The binding site on Salmolysin poses a mixed chemical problem. Its surface is almost entirely helical, with leucines, isoleucines and a tryptophan lying among acidic, basic and amide side chains. A binder has to cover the nonpolar groups while leaving their polar neighbours with partners or access to water. The binder here is an 81-residue minibinder. All structures and effects on binding are computed predictions, not measurements.

Target sequence: MFLEKSLGYTICTIARKIHQNLTHKFSPYNITPEQWIVLNQIHINKNISQKKLADIIQKDPNNVKVLVDKLEQKDLIKRASNPNDKRAFFLSTTNKGIELINTLNKVDISVISDVEKSLTKEENIMLLELLSKIEKNFSSSSK

Starting binder sequence: MRRFSDSEVRELRVQGEFVASSRGPSVQIGREFLEAFDAASPEERVAVARRYAALLEEFRTGPLGSPAAALLRVAKRLLAQ

The starting design meets the target mainly through its first helix and a loop around binder residues T61 to L64. Each step edits the parent, meaning the best binder so far, and is compared with it.

## Step 1: Positions 18 and 59

What F18->L and F59->V do to predicted binding is weaken it sharply. In the parent, F18 on the first helix lies against target L128, L131, S132 and E135, while loop residue F59 grazes target I44. The variant has no reliable modelled placement. Losing the broad ring of F18 is the likelier cause, although the two edits are not separated.

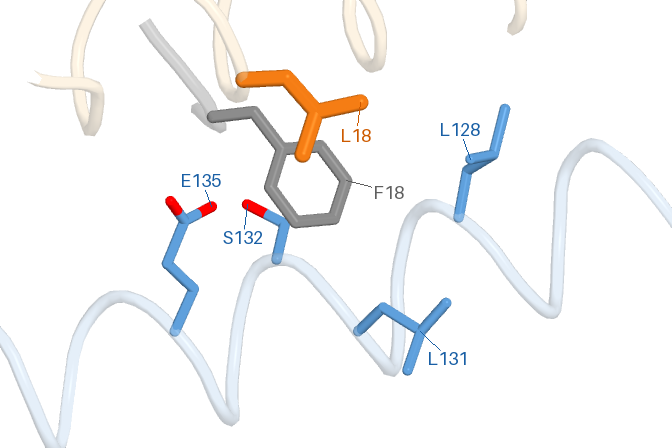
F18->L beside target L128, L131, S132 and E135, with the old side chain in gray, the new one in orange and target residues in blue. Here and below, any dashes link polar atoms that lie close in one sampled model; the text counts only contacts that most of the models share.

## Step 2: Positions 11 and 62

The pair E11->L and G62->N is worth a look, because it greatly impairs predicted binding. Binder E11 rests on target I125, whereas the leucine only brushes target L128. Binder G62 skims target N40, and the asparagine instead hydrogen-bonds to target Q41 and meets I44.

The binder also shifts, picking up other contacts but losing those from its F18 to target L128 and from its S21 to target E135. The gains apparently do not repay the displacement, which either edit could cause.

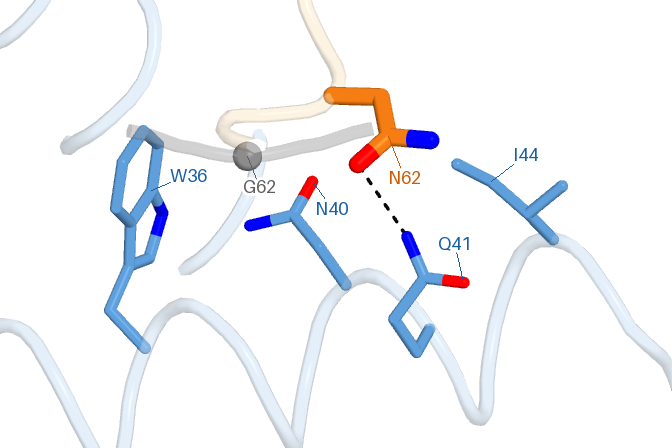
G62->N with target W36, N40, Q41 and I44.

## Step 3: Position 23

R23->N versus the parent: equivalent in predicted binding. The loop arginine lies against target Q58, which the shorter asparagine scarcely reaches. That contact seems to contribute little here, and the parent is retained.

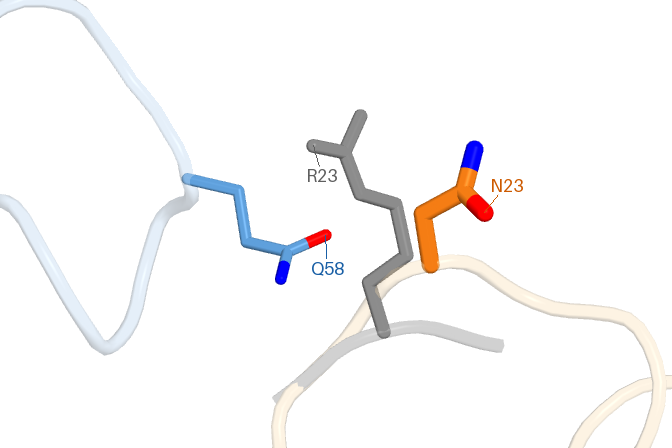
R23->N next to target Q58.

## Step 4: Positions 14 and 64

What V14->Y and L64->Y are expected to do to binding is weaken it severely. Binder V14 sits against target L128 and E129, and the backbone of binder L64 hydrogen-bonds to target D108. With both tyrosines, no dependable complex emerges. One or both sites may lack room for a large ring.

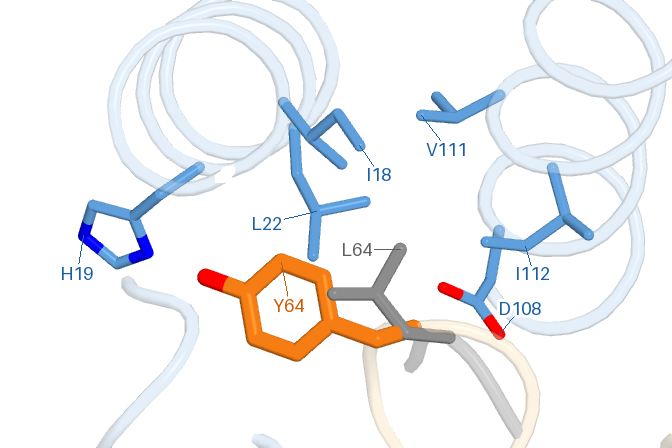
L64->Y among target I18, H19, L22, D108, V111 and I112.

## Step 5: Position 58

E58->Q merits a look, because it removes a charge with essentially no effect on predicted binding. Neither side chain makes lasting contact with the target from this loop position, which probably explains the tolerance. Binder T61 gains a contact with target I101, but the edit is not kept.

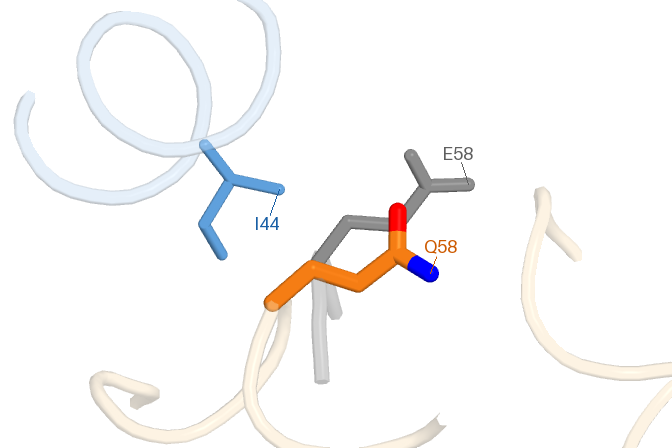
E58->Q shown with target I44.

## Step 6: Position 17

E17->D against the parent: far weaker predicted binding. The glutamate extends from the first helix to hydrogen-bond with target S132 and form a salt bridge with target K136. The aspartate variant cannot be placed with confidence. Since the charge is unchanged, shorter reach or aspartate's lower helix propensity may be responsible.

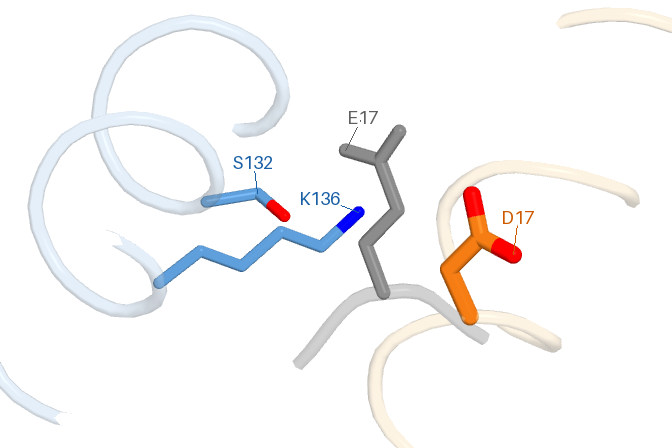
E17->D beside target S132 and K136.

## Step 7: Positions 18 and 25

What F18->Q and P25->D do to modelled binding is reduce it drastically. Glutamine replaces the ring that covers target L128 and L131, while binder P25 has no persistent target contact in the parent. No convincing bound arrangement remains. A need for nonpolar bulk at position 18 would fit, though replacing the loop proline could also matter.

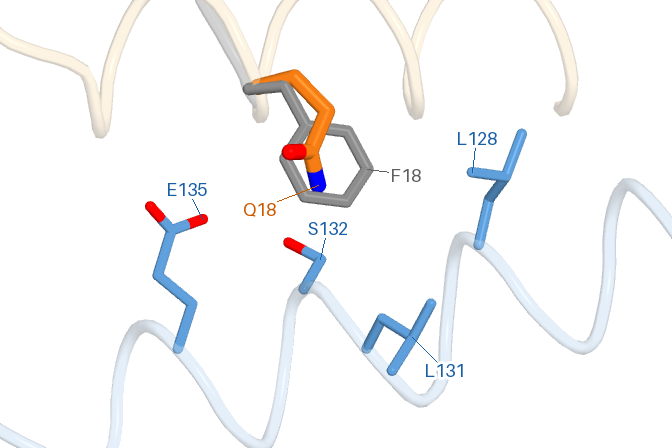
F18->Q laid onto the parent's pose, with target L128, L131, S132 and E135.

## Step 8: Position 63

P63->E deserves attention, because it badly impairs predicted binding. The loop proline rests against target W36, a common pairing of rings, and the glutamate variant finds no trustworthy placement. The edit probably loosens the loop while bringing a charge to a nonpolar contact.

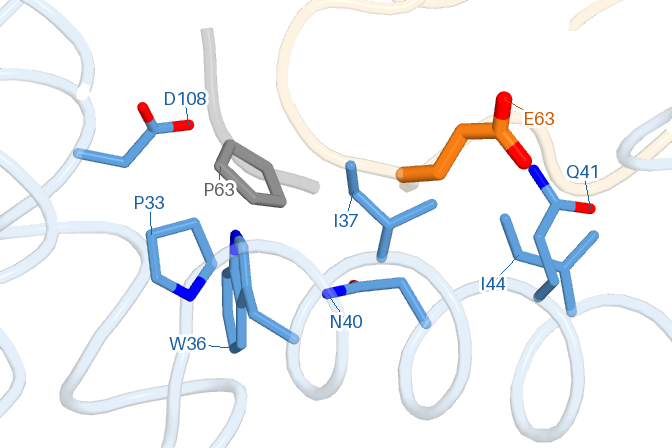
P63->E laid onto the parent's pose, with target residues including P33, W36, I37 and D108.

## Step 9: Position 63

P63->V versus the parent: much weaker in the prediction. Valine could in principle offer target W36 a nonpolar surface as proline does, yet this complex is also poorly defined. Taken with the glutamate result, this suggests that proline's shape or backbone restraint matters more than hydrophobicity alone.

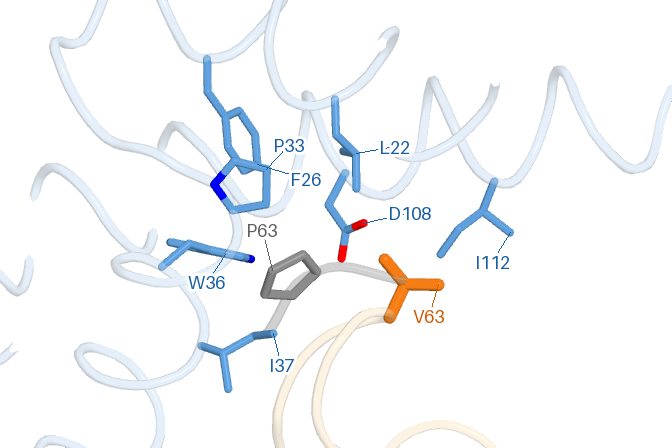
P63->V laid onto the parent's pose, with target residues including L22, W36, I37 and I112.

## Step 10: Positions 18 and 23

What F18->R and R23->N do to predicted binding is weaken it greatly. The parent's contacts, from F18 to the target patch around L128 and from R23 to target Q58, give way to an uncertain placement. R23->N alone is about neutral, so suspicion falls on F18->R. A charged, flexible side chain is presumably a poor cover for the target's leucines. The starting design is still the parent.

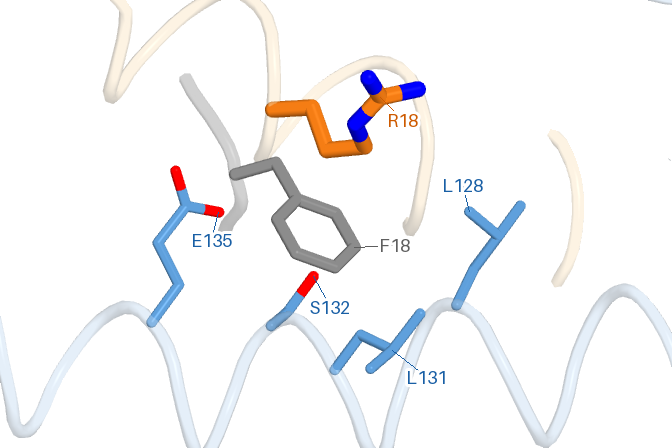
F18->R with target L128, L131, S132 and E135.

## Step 11: Position 21

S21->R is worth a look, because it improves predicted binding. The serine, on the first helix, hydrogen-bonds to target E135. Arginine makes a salt bridge there instead, hydrogen-bonds to both the side chain and backbone of target S132, and lies along target K136. Its length and multiple donors appear well suited to this polar stretch.

Elsewhere, binder E17 gives up its salt bridge to target K136, and binder T61 gains contact with target I101. The variant becomes the parent.

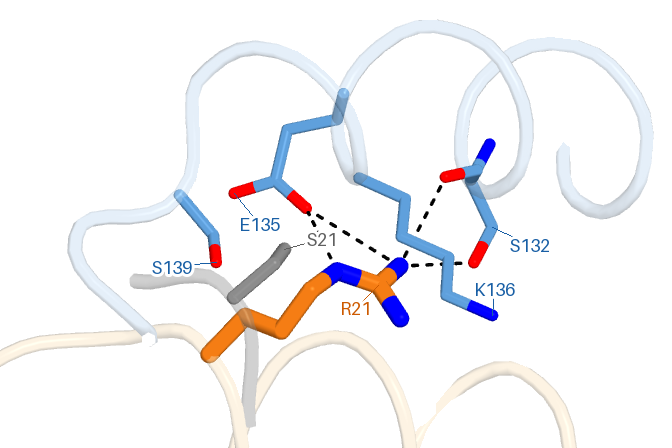
S21->R beside target S132, E135, K136 and S139.

## Step 12: Positions 8 and 66

E8->D with S66->N, against the parent: stronger predicted binding. Neither original residue holds a steady contact. D8 on the first helix now forms a salt bridge with target K121, and N66 in the loop lightly touches target N40 and I44.

Binder R23 gains packing on target I56 and a hydrogen bond to target Q58, and the backbone of binder G62 bonds to target N105. Meanwhile binder F18 leaves target L131, and binder P63 leaves target W36 and I37. The new polar contacts plausibly outweigh these losses, but neither edit can be credited alone. Both are carried forward.

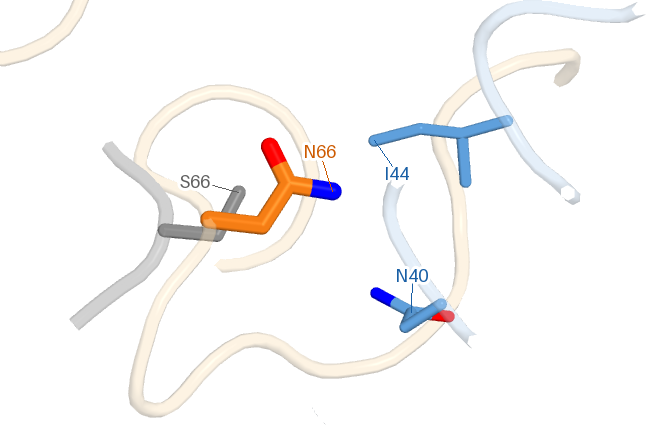
S66->N near target N40 and I44.

## Step 13: Position 21

What R21->W does to computed binding is weaken it steeply. The arginine engages target S132, E135 and K136, whereas the tryptophan variant has no well-supported placement. A rigid, neutral indole cannot reproduce the salt bridge or the set of hydrogen bonds, so size alone is unlikely to explain arginine's advantage.

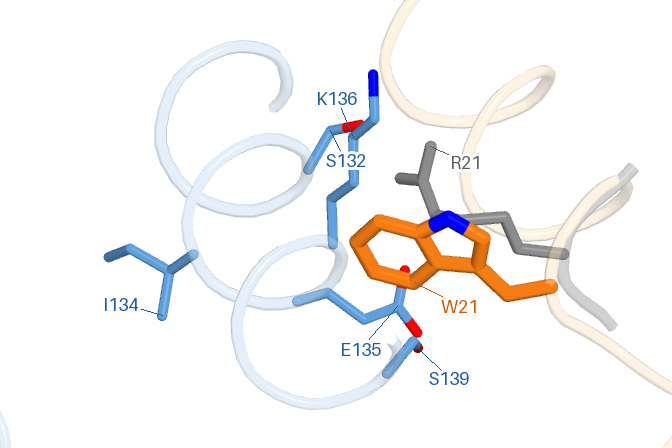
R21->W laid onto the parent's pose, with target S132, I134, E135, K136 and S139.

## Step 14: Position 61

T61->V merits a look, because it impairs predicted binding with almost no change in shape. In the parent, this loop threonine makes both a backbone and a side-chain hydrogen bond to target N40 and rests on target I101 and N105. Valine keeps the backbone bond and the packing, and adds contact with target W36. The missing hydroxyl bond is the likely cost, and threonine stays.

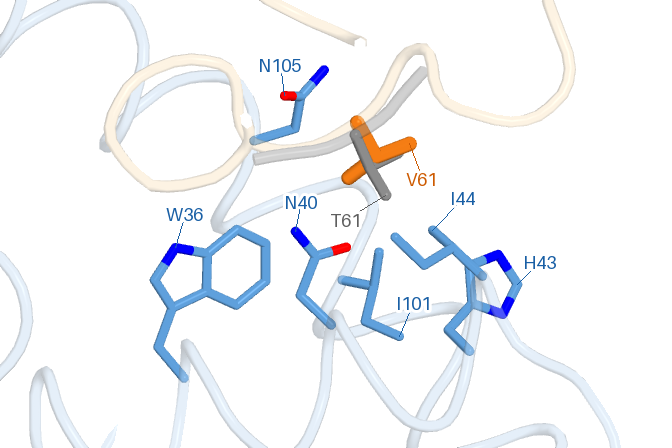
T61->V among target W36, N40, H43, I44, I101 and N105.

## Step 15: Position 11

E11->D versus the parent: far weaker in modelled binding. Both residues lie against target I125, so the local contact does not explain the drop. Farther away, binder R23 loses its hydrogen bond to target Q58 and binder P63 leaves target I109, although a like-charge approach between binder R77 and target K121 also disappears. Aspartate may subtly disturb the first helix. The edit is dropped.

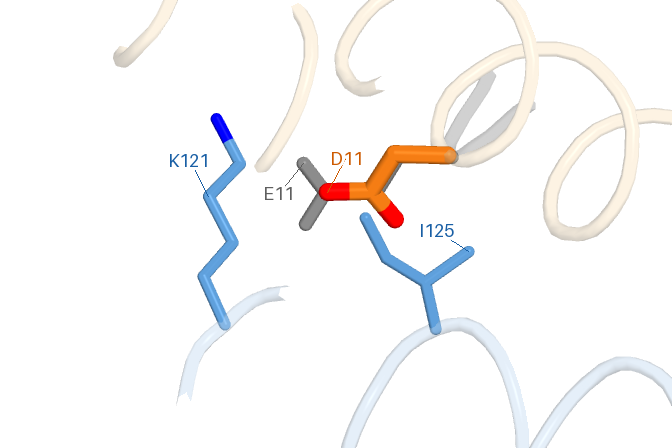
E11->D with target K121 and I125.

## Step 16: Position 65

What G65->Y does to predicted binding is strengthen it. The loop glycine only grazes target Q41 and D108, while tyrosine settles against target L22, W36 and I37. Its ring probably helps by burying this nonpolar patch, part of which binder P63 vacates in step 12. The edit is kept.

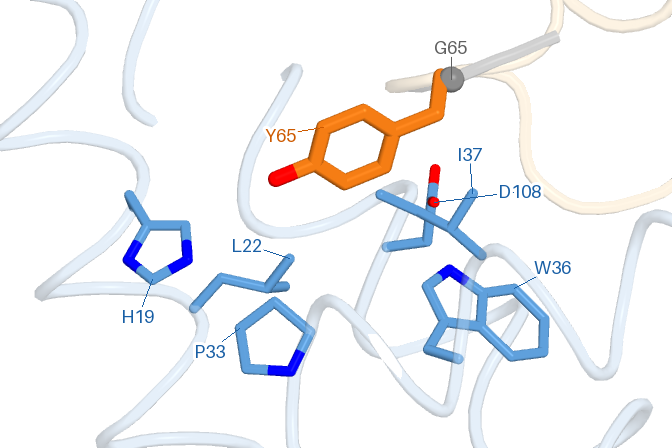
G65->Y among target H19, L22, P33, W36, I37 and D108.

## The resulting design

The best design overall carries E8->D, S21->R, G65->Y and S66->N. It is predicted to bind far better than the start, and its interface is modelled with confidence.

Final binder sequence: MRRFSDSDVRELRVQGEFVARSRGPSVQIGREFLEAFDAASPEERVAVARRYAALLEEFRTGPLYNPAAALLRVAKRLLAQ

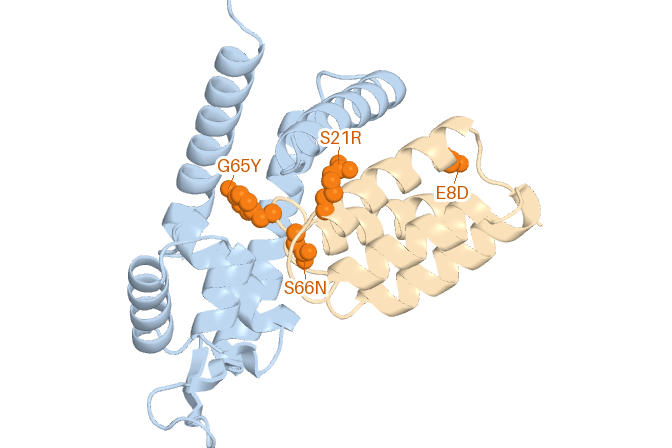
The whole final complex, with the target in pale blue, the binder in pale orange and side chains that differ from the start as orange spheres.

## What the target wants from a binder

On the binder's first helix, the predictions favor a nonpolar centre flanked by charged side chains. V14 and F18 cover target L128 and its neighbours, although both are tested only in paired edits. Glutamate is preferred to aspartate at positions 11 and 17, and arginine at 21 suits target S132 and E135. Binder R10, never varied, pairs with target E122 and E129. Binder D8 pairs with target K121, with a benefit seen only alongside N66.

In the binder's loop, the predictions favor a hydroxyl at 61 for target N40, proline at 63, and an aromatic ring at 65 for target L22, W36 and I37. Positions 23 and 58 tolerate the amides tried in the starting design. The predictions argue against shortening E11 or E17, replacing F18 or P63, removing the hydroxyl at 61, placing tryptophan at 21, or putting tyrosines at both 14 and 64.